Designing a minibinder against a DUF3791 domain-containing protein

How do you cover a helical surface where a tryptophan and several aliphatic side chains sit among charged and polar groups? A binder has to bury the greasy parts without stranding the polar ones away from water or a partner. That is the problem posed by this DUF3791 domain-containing protein from Bacteroidaceae. All structures and binding outcomes here come from computation, not measurement.

The target sequence, possibly one domain of the protein: MLSDILMWNKVGRVVTLIAKRLNISPERALDLFYSSETSLRLHNADDYLYMMGDLYIVDELVSELRASESHS

The starting 94-residue minibinder: SLEKAVESIISAVKKYLPKDEAKKYIELLRTGVHTEDDLIDKIIYIAEQSGMKKAAKMFEQLVRGNDGDISLEELVVLALILLKKIKDDDDDDD

Predicted structure:
């Protein structure tokens, strides 16, 4: 599990990349991230996600969003 | 740009902080930010006034630390996380 300051920095980088990938505002990217299952997994010490690189985590979020769209 | 960054912070202040406090912080952000350092100082000030002195110190370390290569976009995101922490901490008070 990452320390508080390392996790804050990692979330900062990940959300910034989400905003760029989806071409959305930082505010919207932060809302999407914190409402996601991916964010719960990132903060879960029993999950492997915190060990992965920033782009892996961005890809997980994008996959989650696409799966949510397919239910409609 | 610095102007877009200020507007993002103002938006977060409106969203996360009590209305009476938010009004004074918005005025401070609109009139007192001419450089990125001014923006950082104002964010730290807001966090300190909100009772978040430890988090404000951590934020300063993140944005002014030795690597110094943080983008303005990432600075904005880190600040948004800090302001959200203020709201989350306030929701626990009872």
């Amino acid at each position: 599990m990452l320390s508080d300051i390392l996790m804050w920095n990692k979330v900062g980088r990940v959300v910034t990349l989400i905003a760029k990938r989806l071409n959305i505002s930082p505010e919207r990217a932060l809302d999407l991230f914190y409402s996601s299952e991916t964010s719960l997994r990132l903060h879960n010490a029993d999950d492997y996600l915190y060990m992965m690189g920033d782009l892996y985590i961005v890809d997980e979020l994008v996959s989650e969003l696409r799966a949510s769209e397919s239910h409609s | 740009s610095l102007e877009k960054a200020v507007e993002s912070i103002i938006s977060a202040v409106k969203k996360y902080l009590p209305k009476d406090e938010a009004k004074k912080y918005i005025e401070l952000l609109r009139t007192g930010v001419h450089t990125e350092d001014d923006l950082i100082d104002k964010i730290i000030y807001i966090a300190e006034q909100s009772g978040m002195k430890k988090a404000a110190k951590m934020f300063e370390q993140l944005v002014r630390g030795n690597d110094g290569d943080i983008s303005l976009e990432e600075l904005v995101v880190l600040a948004l996380i800090l302001l959200k922490k203020i709201k989350d901490d306030d929701d626990d008070d009872d």

Mutations are always in the binder, and each mutant is built from and compared with the current lead, initially the starting design.

The first mutant pairs Y16K in helix 1 with V76L in helix 5. Y16 grazes target L30 and D31, while V76 rests on target P26. The pair is predicted to bind more weakly. L76 keeps P26, K16 finds no steady partner, and binder K15 switches its salt bridge from target D31 to E27, so helix 1 may sit less favorably.

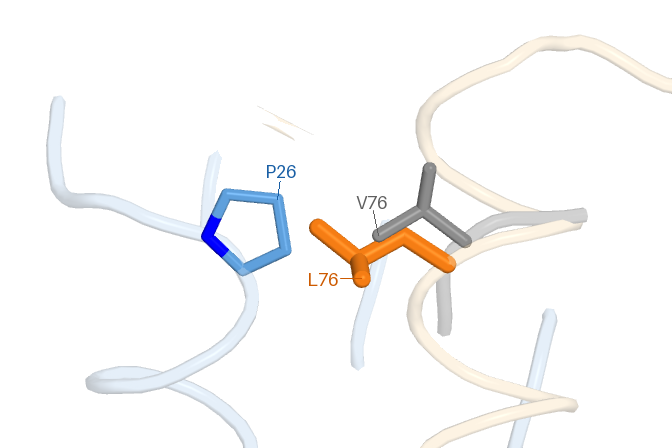
V76L beside target P26, with the old side chain gray, the new one orange and target residues blue. These views use one predicted model apiece and draw its polar contacts as dashes; the text follows the consensus of the predictions, so the two can differ.

Next come A55V and M58Q in helix 4. A55 only just reaches target W8, and M58 lies against target D4, I5 and W8. This mutant is predicted to bind more tightly and becomes the current lead. V55 now packs against W8, Q58 keeps I5 and W8, and binder Q61 and I81 pick up target I5 and L30, respectively. Fuller coverage of the tryptophan is a plausible reason, though neither mutation is tested alone.

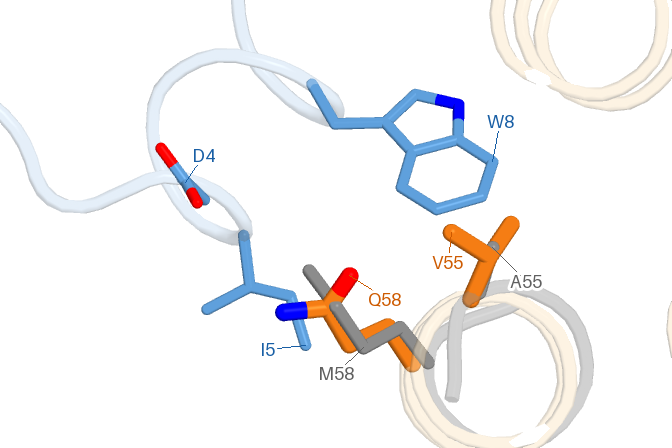
M58Q and A55V with target D4, I5 and W8.

L62M and L82R replace two leucines: L62 in helix 4 touches target I5, W8 and N9, and L82 in helix 5 touches W8. By the model, binding becomes less likely. Both replacements keep those partners, and R82 adds a salt bridge to target D4, but binder Q61, V76 and I81 each lose packing. The bridge may not repay putting a charge beside the hydrophobic cluster.

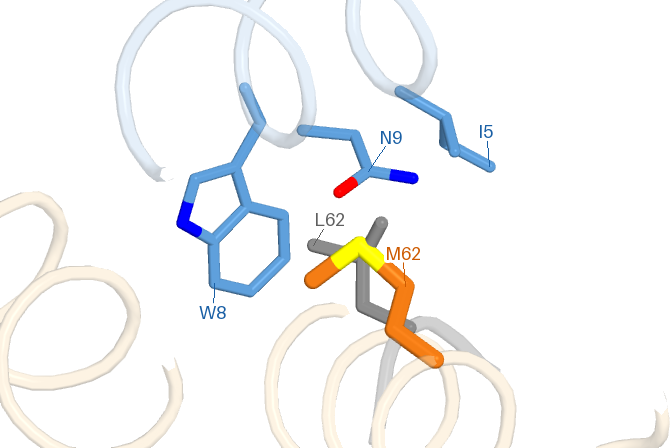
L62M with target I5, W8 and N9.

K15H, L62I and L78N arrive together. K15 pairs with target D31, L62 covers target I5, W8 and N9, and L78 in helix 5 packs against W8 and hydrogen bonds to it through the backbone. Predicted binding is far weaker. H15 has no steady contact, I62 keeps its partners, and N78 hydrogen bonds to W8 without the packing. Losing both the salt bridge and nonpolar cover probably hurts.

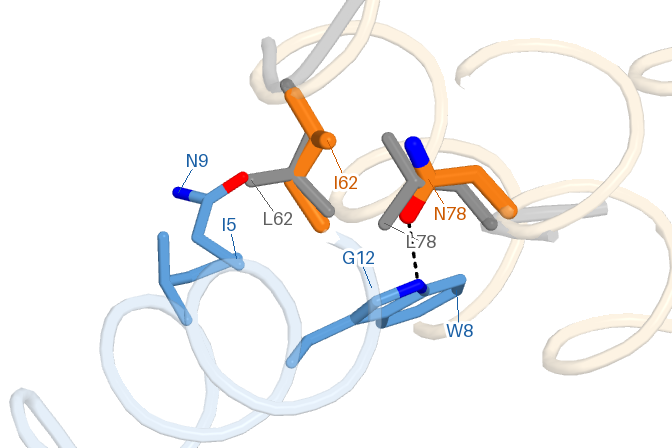
L62I and L78N with target I5, W8, N9 and G12.

Another mutant combines K15H, at the bridge to target D31, with E74H, where the helix 5 glutamate leans on target R13. The model makes it less likely to bind. H74 keeps R13, adds target G12 and hydrogen bonds to target N9, but these gains apparently fall short of offsetting the lost bridge.

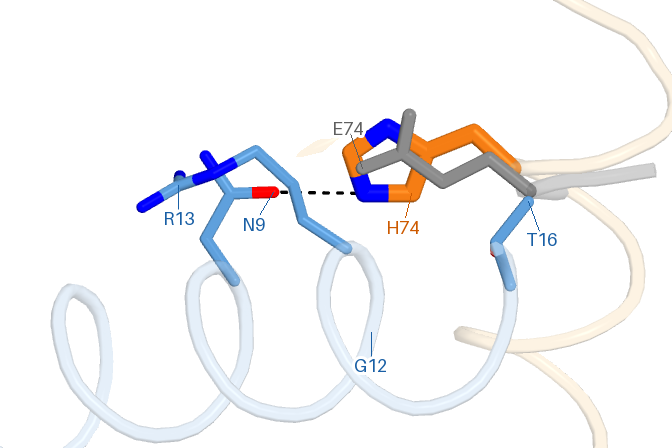
E74H with target N9, G12, R13 and T16.

L62A shortens the leucine on target I5, W8 and N9, while E73Y replaces a helix 5 glutamate that brushes target T16. The result is predicted to bind much more weakly. Y73 reaches target A19, P26 and the I24 backbone, but A62 barely meets N9, and binder L78 loses its hold on W8. New peripheral contacts seem unable to compensate for a hollowed center.

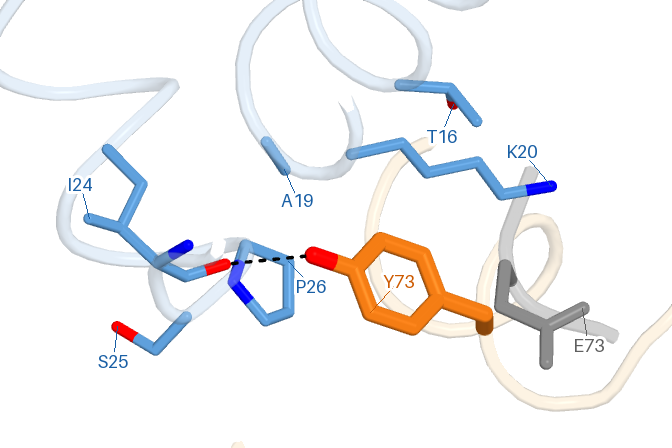
E73Y with target T16, A19, K20, I24, S25 and P26.

V55I, E73D and L78T alter two residues that pack against target W8 and the glutamate near target T16. Binding is predicted to weaken. I55 and T78 keep the W8 interactions, and D73 only skims target T16 and K20, so the contacts offer no clear explanation.

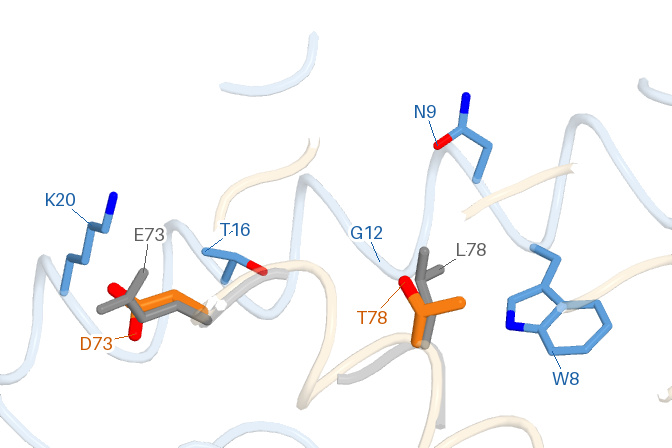
L78T and E73D with target W8, N9, G12, T16 and K20.

Further along helix 5 are I81L and K84V. I81 sits against target W8, V11 and L30, and K84 against target Y34. This pair is less likely to bind, by the model. L81 has the same partners, but V84 hardly reaches Y34, perhaps because it lacks lysine's long methylene chain.

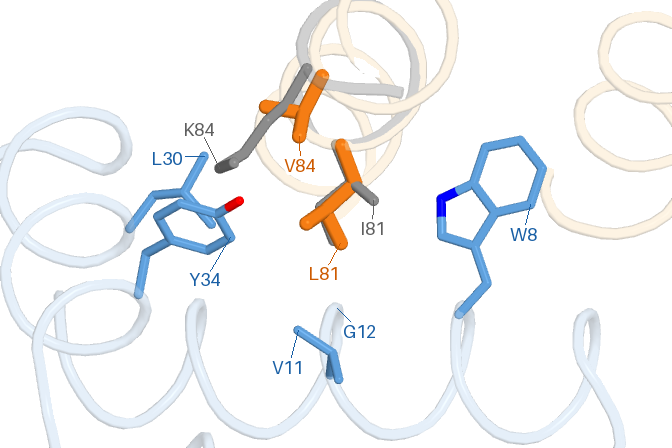
I81L and K84V with target W8, V11, G12, L30 and Y34.

Now take Q58H, Q61I and E74D. Both glutamines touch target I5, Q58 also touches target W8, and E74 meets target R13. The prediction is much weaker binding. H58 and I61 retain their partners, but D74 leaves R13 and binder V76 leaves target P26. Aspartate's shorter reach may contribute, though the other mutations could matter too.

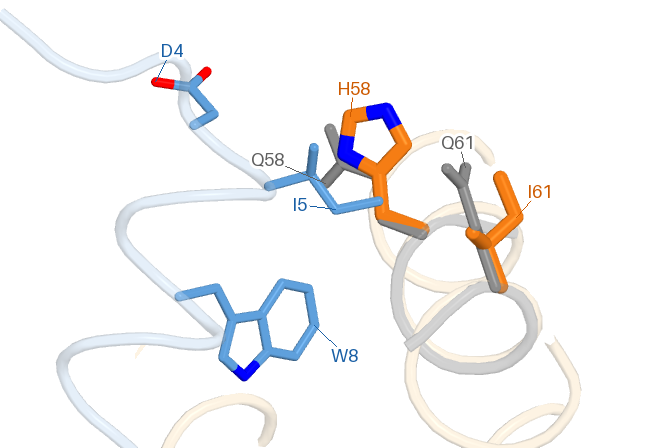
Q58H and Q61I with target D4, I5 and W8.

V55A, L62I and E74H change the valine on target W8, the leucine on target I5, W8 and N9, and the glutamate on target R13. By the model, this combination is far less likely to bind. A55 still touches W8, I62 loses N9, and H74 again hydrogen bonds to N9. Looser packing around the tryptophan is possible, but the contact changes look small for such a drop.

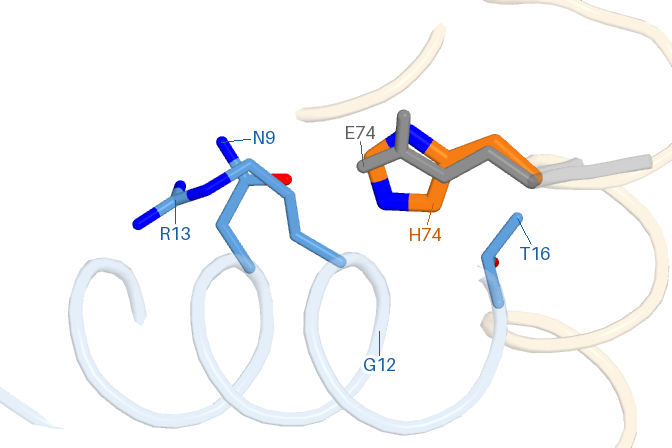
E74H with target N9, G12, R13 and T16.

K15H, D67I and L80V span three regions. K15 bridges to target D31, loop residue D67 has no steady target contact, and L80 in helix 5 covers target P26, E27 and L30. Predicted binding is tighter, and all three mutations join the current lead. H15 now lies against E27 and hydrogen bonds to D31, and binder Y16 engages both. V80 gives up L30, while I67 grazes target I5 and N9. Since H15 finds no partner in earlier mutants, the smaller V80 may let helix 1 settle closer, though nothing isolates that effect.

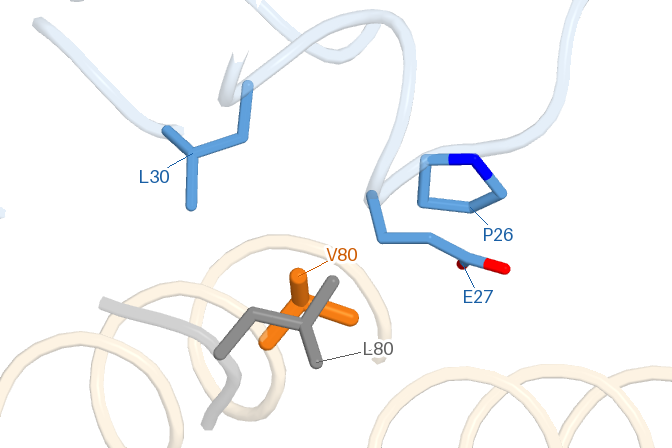
L80V with target P26, E27 and L30.

On this background, L62I and L78N again replace the leucines flanking target W8. The mutant is predicted to bind more weakly. I62 keeps target I5, W8 and N9, whereas N78 offers W8 only a hydrogen bond, suggesting that an amide is a poor substitute for hydrocarbon against the ring.

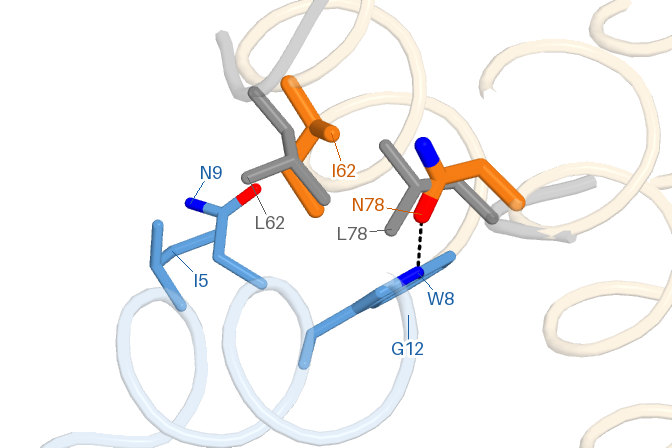
L62I and L78N with target I5, W8, N9 and G12.

The same L62I and L78N around target W8 are then combined with E21K, at a helix 2 position without steady target contact. Binding is again less likely than for the current lead, by the model. K21 finds no partner, I62 drops target N9, and N78 lacks the W8 packing, a loss that a charge outside the interface presumably cannot repair.

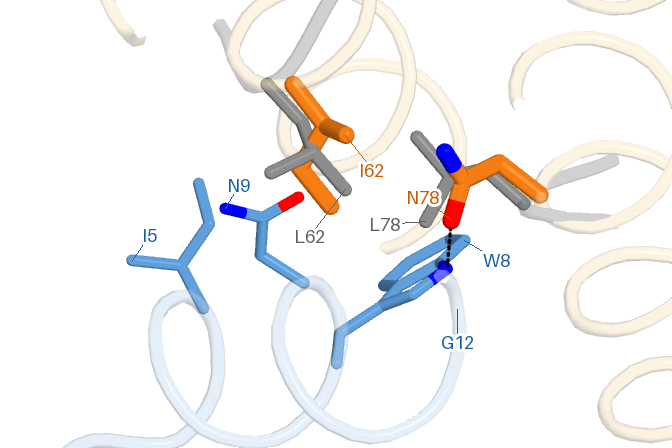
L62I and L78N beside target I5, W8, N9 and G12.

H15F, L62I and K85L follow. H15 engages target E27 and D31, while L62 and helix 5's K85 both touch target W8. This mutant is predicted to bind far more weakly. I62 and L85 keep their contacts, but F15 has no steady partner and binder Y16 loses E27 and D31 too. Phenylalanine cannot reproduce histidine's hydrogen bond, which may undo this polar patch.

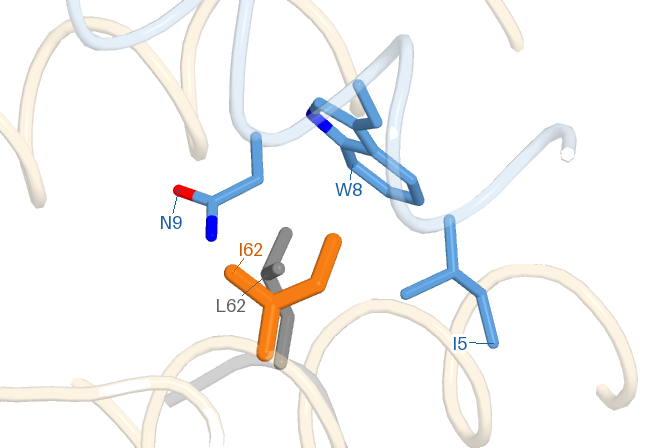
L62I with target I5, W8 and N9.

E73R and V77L both lie in helix 5. In the current lead, E73 forms a salt bridge with target K20, and V77 fits against target G12, V15 and T16. The model finds binding much less likely and cannot place the binder reliably, so the new contacts are unknown. Repulsion from K20 and crowding near G12 are reasonable guesses.

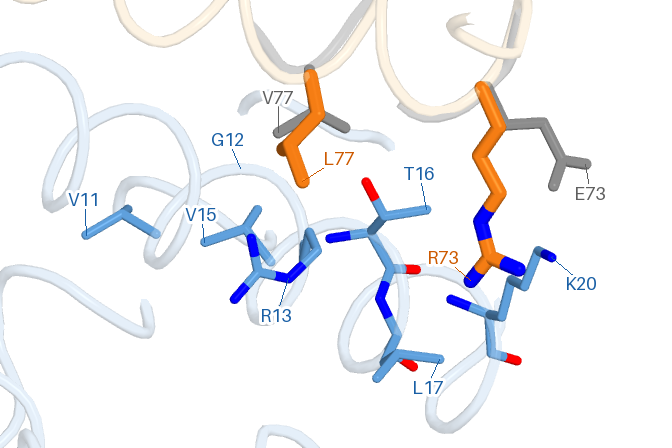
V77L and E73R, laid onto the earlier design's pose, near target G12, V15, T16 and K20.

Q58M and Q61K replace the glutamines on target I5, of which Q58 also touches target W8. Predicted binding is essentially unchanged, so the current lead stays. M58 regains target D4 and K61 keeps I5. Both positions seem to tolerate long, flexible side chains, unless opposing effects cancel.

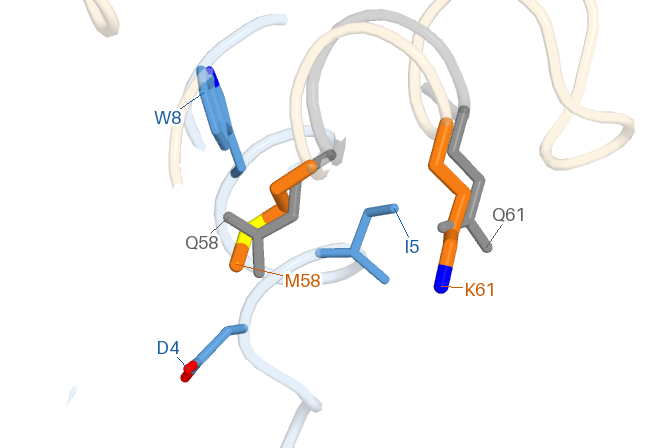
Q58M and Q61K with target D4, I5 and W8.

The best design overall carries K15H, A55V, M58Q, D67I and L80V. It has a confidently modelled interface and is predicted to bind much more tightly than the start.

Its sequence: SLEKAVESIISAVKHYLPKDEAKKYIELLRTGVHTEDDLIDKIIYIAEQSGMKKVAKQFEQLVRGNIGDISLEELVVLAVILLKKIKDDDDDDD

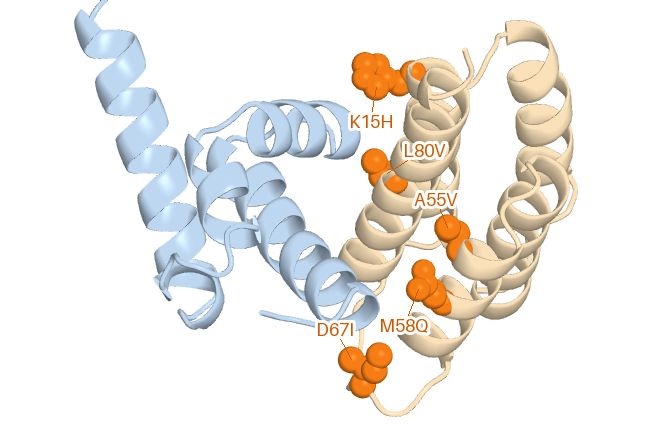
The final complex, with the target pale blue, the binder pale orange and side chains that differ from the start as orange spheres.

The predictions favor a largely nonpolar enclosure for target W8, built from binder V55, F59, L62, L78, I81 and L82 and edged by flexible side chains at 58, 61 and 85. Along helix 5, they favor glutamate at 73 facing target K20, compact valines at 77 and 80, and a long side chain at 84 reaching target Y34. Target E27 and D31 are served by hydrogen bonding groups, here binder S11, H15 and Y16, with the histidine's fit depending on its surroundings.

Because the mutations come in combinations, the warnings are provisional. The predictions argue against shrinking or beta-branching binder L62, putting polar residues at 78 or a charge at 82, removing the hydrogen bond donor at 15, and combining a positive charge at 73 with extra bulk at 77.